User: A tryptophan sits one residue from the end of this target, a peptidase inhibitor from Micromonospora, and a helical minibinder is modelled against it.

Target: MRHIGTTLAGLALVGTTVLAGAPAQAAAPATTDALALSCPSTGALCLYKDAGFLNILDVLNGSASLVNTNADNAVTSVRNRGTCAYKLYRNGDRSDSPITVGPRTEISNLGTFWGLQWNDSISYAQIWC

Starting binder: QLSPAQNDTQEAYGEYMMGWLRRKLSGMDEDDPEREEAERMLEEYGDMYEEARERKAAQAAAQ

Computed backbone of the complex, before any changes:
């Protein structure tokens, strides 16, 4: 494999930055990530439609209302890749007591973890540092 | 680095949140306006931890 790389480098013509042209082989995983909303490794709260972190709905970098978005009343699992907690509210006006997703934690099913009233019911996320 | 998925139990999550809240409280000034809320949350996650342990013990005794 490594020896074939030198042959490809020679065929890729020296003046071409297409040696970064490893996109054909090395880019397949990166291309897959670029085609889909993905959860960053740091700094964000990731919201998922289904349990077990499936079917990502949104990636938040701070407080946000979900009202009138695809994520409203649709979140089943969450990952917090940030260093701050997030308070999750069932009402967009934050009139109810929230649940909290701690820094660098995840919850694979809100409904089974916190009770069924928390399944598909989140309308607001508030960052809490 | 995320906490592992095995922290999905209320016992493990409560313990984790208690640790984080204790550290947060230790860094707060005495007059921090968020201190009372952090103390309330510490109590809530302490209750979550203890209640989860009690349920596990009762479940084991029933088996």
């Amino acid at each position: 494999m490594r020896h074939i790389g030198t042959t490809l480098a020679g065929l890729a013509l020296v003046g071409t930055t297409v040696l970064a042209g490893a996109p054909a082989q090395a880019a397949a995983p990166a291309t897959t990530d670029a085609l889909a909303l993905s959860c960053p490794s740091t700094g964000a709260l990731c919201l998922y439609k289904d349990a077990g972190f499936l079917n990502i709905l949104d990636v938040l970098n701070g407080s946000a209302s979900l009202v009138n978005t695809n994520a409203d009343n649709a979140v089943t699992s969450v990952r917090n890749r940030g260093t701050c907690a997030y308070k999750l509210y069932r009402n967009g006006d934050r009139s109810d007591s929230p649940i909290t997703v701690g820094p660098r934690t995840e919850i694979s099913n809100l409904g089974t973890f916190w009770g069924l009233q928390w399944n598909d019911s989140i309308s607001y996320a508030q960052i809490w540092c | 680095q995320l906490s592992p998925a095995q922290n999905d139990t209320q016992e493990a999550y409560g313990e984790y949140m208690m640790g984080w809240l204790r550290r947060k409280l230790s860094g707060m000034d005495e007059d921090d306006p968020e201190r009372e809320e952090a103390e309330r949350m510490l109590e809530e996650y302490g209750d979550m931890y203890e209640e989860a342990r009690e349920r596990k013990a009762a479940q084991a005794a029933a088996q």

How do they meet?

Reply: That tryptophan, the target's Trp128, lies on a strand and is approached by the binder's first and second helices. The site continues over the target's Thr100 to Thr105 and on to its helical Phe113 and Trp114. Every structure and binding effect here is a computed prediction rather than a measurement. Each mutant is compared with the reference, the best design so far, which is initially the starting binder.

User: Is the Tyr16Phe mutant a weaker or stronger partner for the target?

Reply: Neither, by prediction. In the first helix, the binder's Tyr16 hydrogen-bonds to the target's Pro103 backbone and rests on Thr105. Phenylalanine loses the bond but lies against Gly102, Pro103 and Thr105, so the hydroxyl seems dispensable. The reference stays.

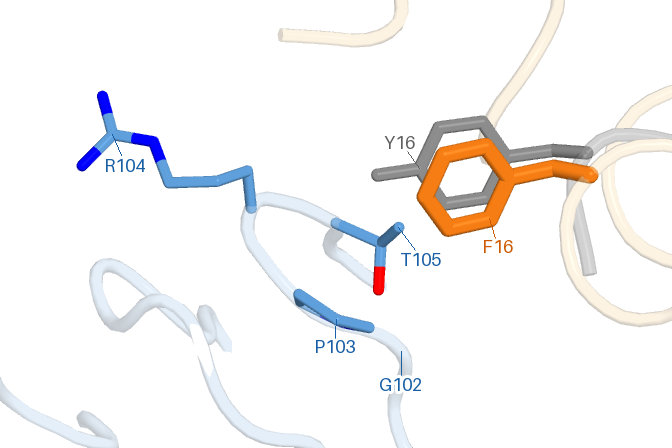
Tyr16Phe beside the target's Gly102 to Thr105, with the old side chain gray, the new one orange and target residues blue. These views use one predicted model apiece and draw its polar contacts as dashes; only those that persist from model to model count as bonds in the text.

User: Briefly: Lys24Leu and binding?

Reply: Impairs it, in the prediction. The binder's Lys24, in the first helix, lies along the target's Trp128 and hydrogen-bonds to the backbone of its terminal Cys129. Leucine keeps the tryptophan contact but cannot make that bond, which may explain the loss.

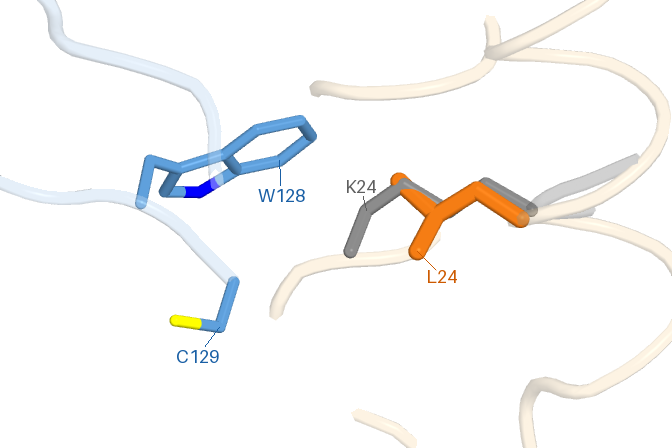
Lys24Leu with the target's Trp128 and Cys129.

User: Predict the outcome of Asp8Asn on complex formation.

Reply: It is predicted to be unaffected. Early in the first helix, the binder's Asp8 hydrogen-bonds to the target's Ser108. Asparagine makes no lasting contact, so that bond probably contributes little.

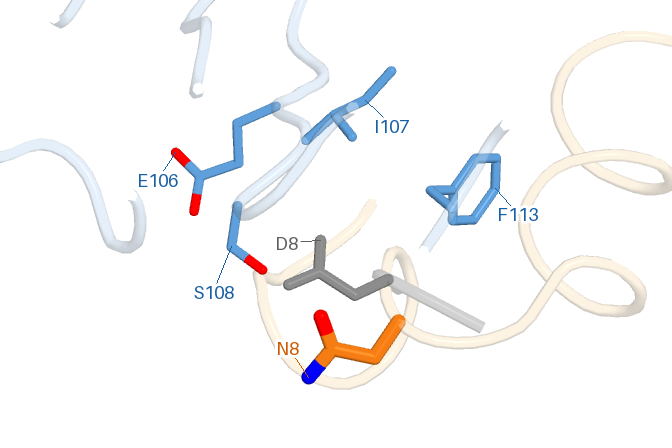
Asp8Asn near the target's Glu106, Ile107, Ser108 and Phe113.

User: Does Tyr13Trp make a weaker or stronger partner?

Reply: A far weaker one is predicted. The binder's Tyr13, in the first helix, hydrogen-bonds to the target's backbone at Thr100 and Gly102, with its ring against Thr105, Ile107 and Phe113. The mutant has no reliably placed complex. Plausibly, the larger indole neither fits there nor reproduces the hydroxyl's bonds.

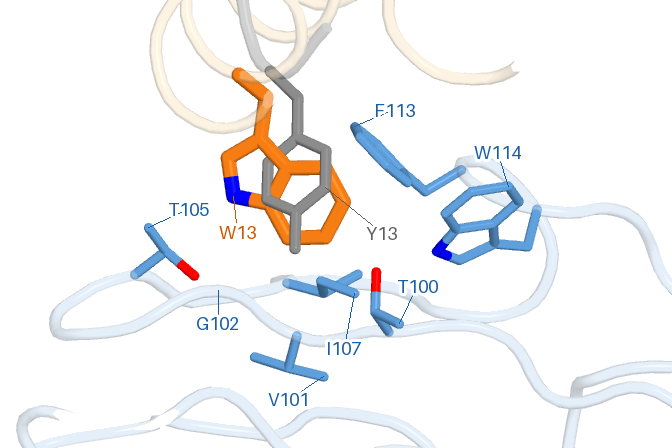
Tyr13Trp among the target's Thr100, Gly102, Thr105, Ile107 and Phe113.

User: Met17Asp and binding?

Reply: Impairs it severely, as computed. One helical turn further on, the binder's Met17 covers the target's Gly102. With aspartate, the modelled arrangement becomes uncertain. Glycine leaves the backbone open to close packing, and burying a charge against it is probably costly.

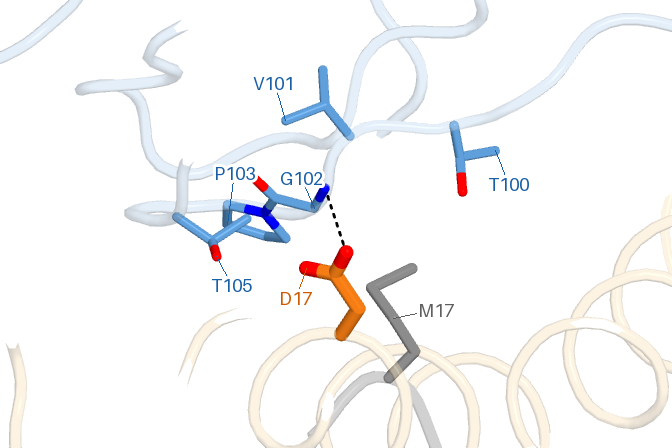
Met17Asp facing the target's Thr100 to Pro103 and Thr105.

User: What does Trp20Arg do to complex formation?

Reply: It is predicted to be strongly disfavoured. The binder's Trp20, also in the first helix, sits against the target's Ala85, Pro103 and Trp128. No dependable pose emerges with arginine, whose flexible, charged side chain is presumably a poor substitute for a broad ring on this nonpolar patch.

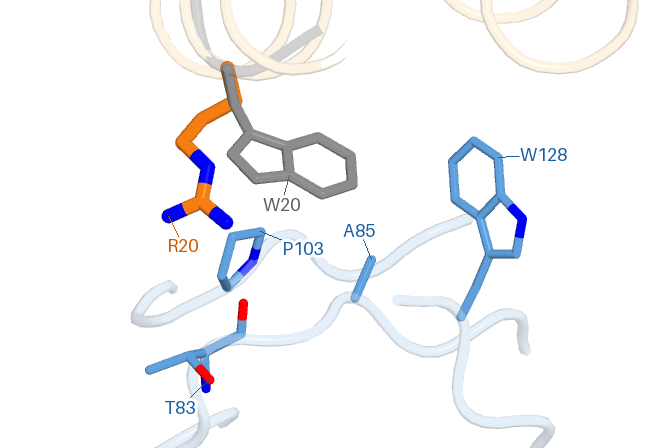
Trp20Arg, overlaid on the reference pose, with the target's Thr83, Ala85, Pro103 and Trp128.

User: Is Leu21Val weaker or stronger?

Reply: Apparently neither, in the model. The binder's neighbouring Leu21 touches the target's Trp128, and the shorter valine loses steady contact. Other binder residues surround that ring, perhaps making this contact expendable.

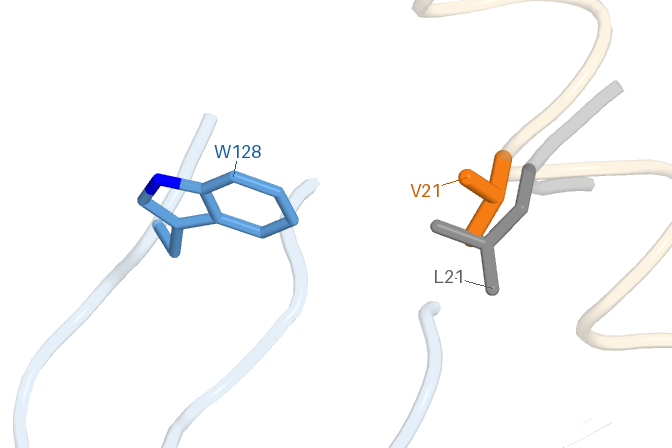
Leu21Val beside the target's Trp128.

User: Briefly: Gln10Phe and binding?

Reply: No real effect is predicted. The binder's Gln10, in the first helix, leans on the target's Phe113 and hydrogen-bonds to its backbone. Phenylalanine keeps only the packing, and aromatic contact may offset the missing bond.

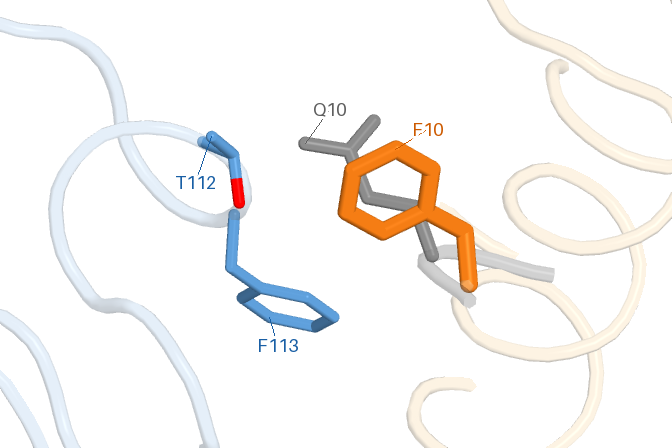
Gln10Phe with the target's Thr112 and Phe113.

User: Predict the outcome of Glu37Lys.

Reply: Complex formation is expected to be strongly disfavoured. In the second helix, the binder's Glu37 forms a salt bridge with the target's Lys87 and touches Trp128. Lysine holds neither contact, and likely turns attraction to Lys87 into repulsion.

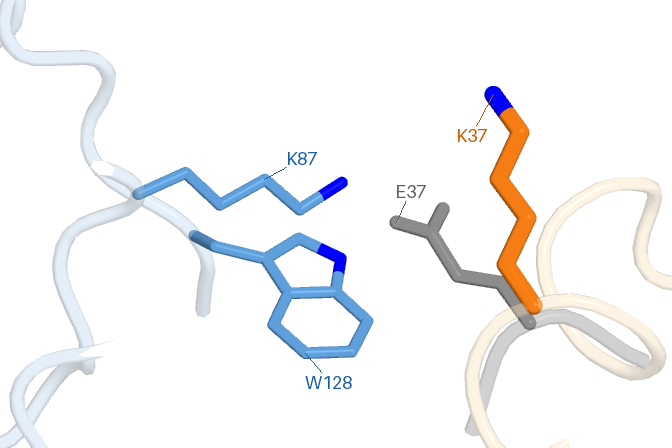
Glu37Lys with the target's Lys87 and Trp128.

User: Is the Tyr13Phe mutant a weaker or stronger partner?

Reply: Weaker, the prediction says. The ring still meets the target's Thr105, Ile107 and Phe113, but the bonds to the Thr100 and Gly102 backbone vanish. Together with the tryptophan result, this suggests the position needs both tyrosine's shape and its hydroxyl.

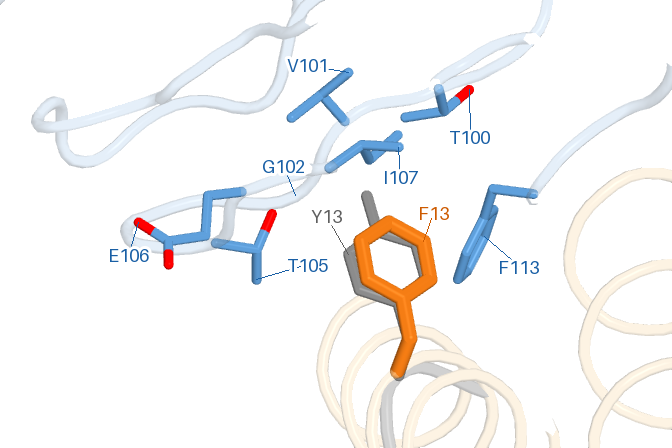
Tyr13Phe, with the reference overlaid on the mutant's pose, near the target's Thr100, Gly102, Thr105, Ile107 and Phe113.

User: Asp8Val and binding?

Reply: No appreciable computed effect. Valine gives up the bond to the target's Ser108 and only grazes Glu106 and Phe113. That fits a peripheral position with little to gain from a nonpolar group.

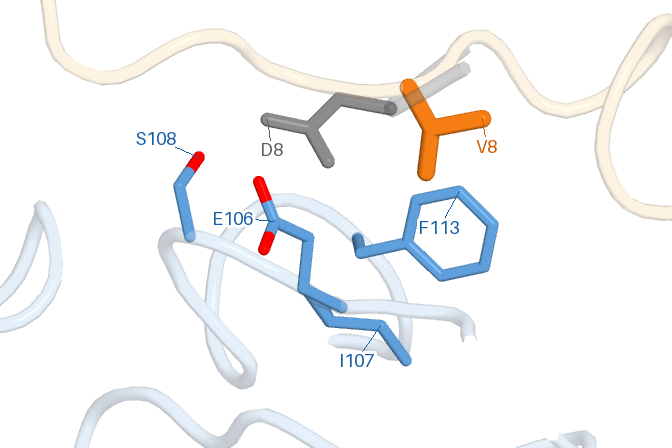
Asp8Val near the target's Glu106, Ile107, Ser108 and Phe113.

User: And complex formation with Asp8Gln?

Reply: Predicted to be unaffected. The longer glutamine bonds to the target's Ser108 as aspartate does, and reaches its backbone too. Neither losing nor extending this bonding seems to matter, so the starting binder remains the reference.

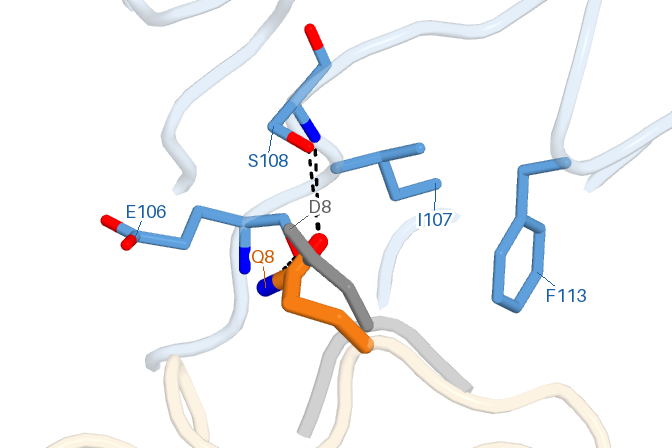
Asp8Gln with the target's Ser108 and nearby Glu106, Ile107 and Phe113.

User: Does Glu44Gln give a weaker or stronger partner?

Reply: Stronger, by prediction, and this mutant becomes the reference. The binder's Glu44, in the second helix, has no steady partner, and glutamine only brushes the target's Trp114. The binder's Tyr13 and Tyr45 gain hydrogen bonds to the target's Thr100, while Tyr13 leaves Ile107. Removing an unpaired charge near the interface may help, but the contacts do not settle the cause.

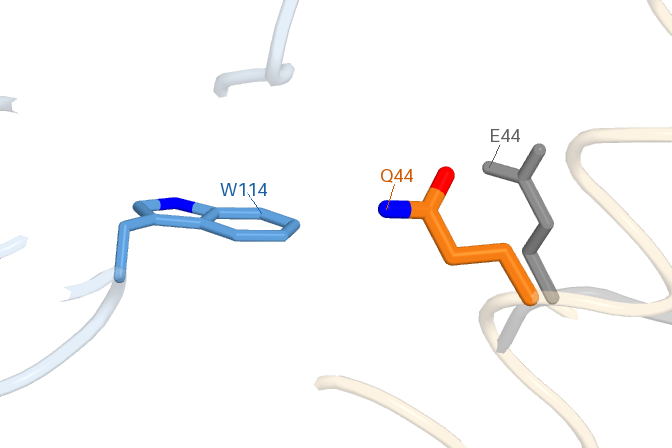
Glu44Gln beside the target's Trp114.

User: Briefly: Ala38Tyr and binding?

Reply: Impairs it, in the model. The binder's Ala38, in the second helix, sits against the target's Trp128. Tyrosine keeps that contact and adds a hydrogen bond, yet the binder's Lys24 loses its packing on Trp128, and its Met41 comes off the target's Thr100. The bulky ring may be crowding its neighbours.

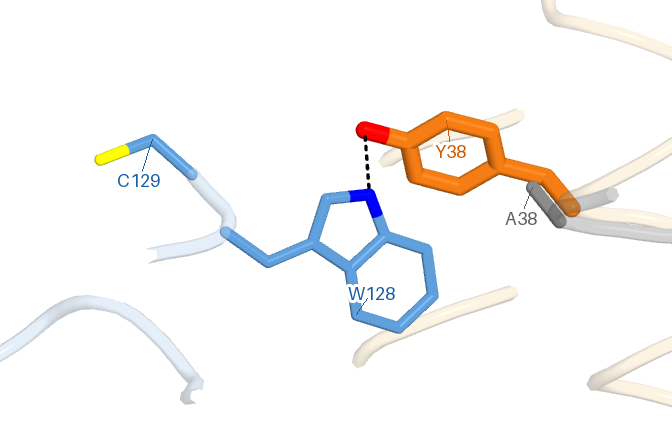
Ala38Tyr with the target's Trp128 and Cys129.

User: Predict the outcome of Met17Gln.

Reply: Complex formation is predicted to be strongly disfavoured. Where methionine covers the target's Gly102, glutamine yields no trustworthy pose. It is uncharged and close to methionine in length, so the problem it shares with aspartate is probably polarity.

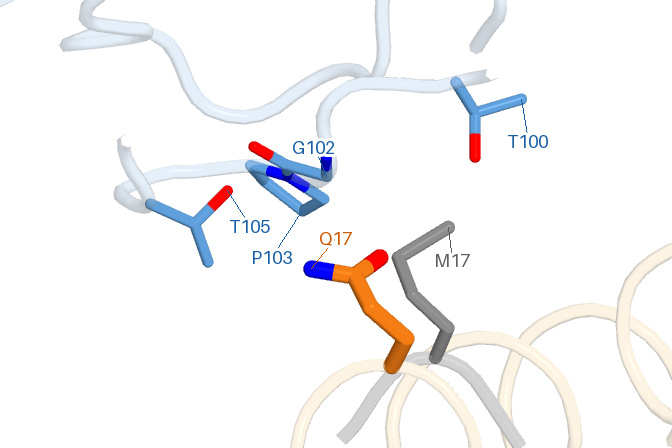
Met17Gln facing the target's Thr100, Gly102, Pro103 and Thr105.

User: Is Tyr45Asn a weaker or stronger partner?

Reply: Far stronger, as predicted, and it becomes the reference. In the second helix, the binder's Tyr45 hydrogen-bonds to the target's Thr100 and rests against Thr100 and Trp114. Asparagine keeps the bond and sheds the packing. The binder's Gln44 now reaches the target's Pro98 backbone and Ile99, and its Met17 settles onto Thr100. The smaller side chain may let the helices sit closer.

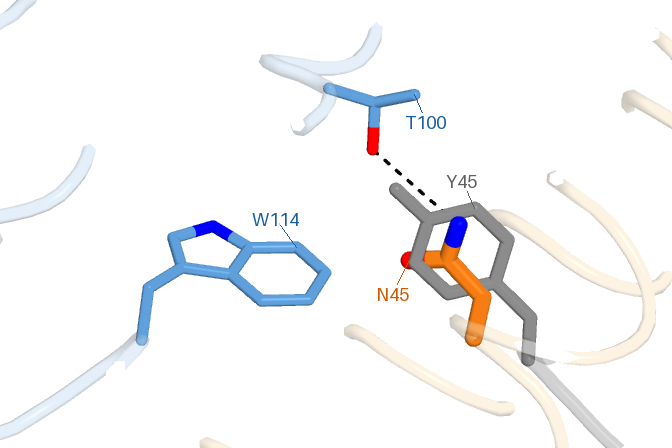
Tyr45Asn with the target's Thr100 and Trp114.

User: Which design comes out best overall?

Reply: The one carrying Glu44Gln and Tyr45Asn. It has a confidently modelled interface and is predicted to bind far better than the start. Tyr45Asn appears only alongside Gln44, so its effect alone is unknown.

Final binder: QLSPAQNDTQEAYGEYMMGWLRRKLSGMDEDDPEREEAERMLEQNGDMYEEARERKAAQAAAQ

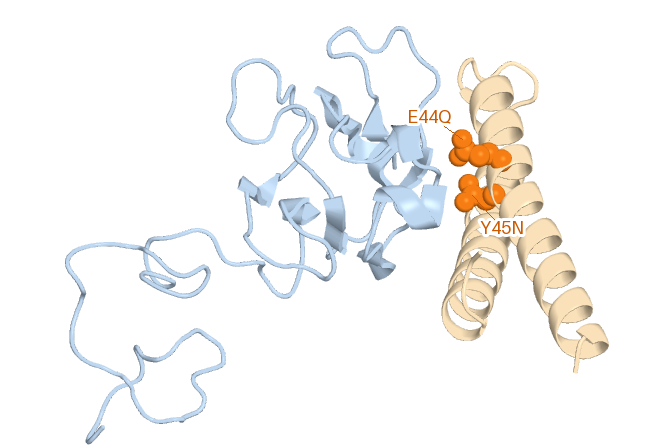
The final complex, with the target pale blue, the binder pale orange and the replaced side chains Gln44 and Asn45 as orange spheres.

User: What does this target want from a binder?

Reply: On the binder's first helix, the predictions favour Tyr13 bonding to the target's backbone at Thr100 and Gly102, nonpolar Met17 over Gly102, and aromatic Trp20 against Ala85, Pro103 and Trp128. They also prefer lysine at binder position 24, reaching the target's Cys129.

On the second helix, they favour acidic Glu37 opposite the target's Lys87, small Ala38 beside Trp128, neutral Gln44 near Pro98 and Ile99, and compact, polar Asn45 at Thr100. Binder positions 8, 10, 16 and 21 tolerate the replacements tried.

The predictions argue against phenylalanine or tryptophan at binder position 13, polar side chains at 17, arginine at 20, leucine at 24, positive charge at 37 and a bulky ring at 38, even one that adds a hydrogen bond.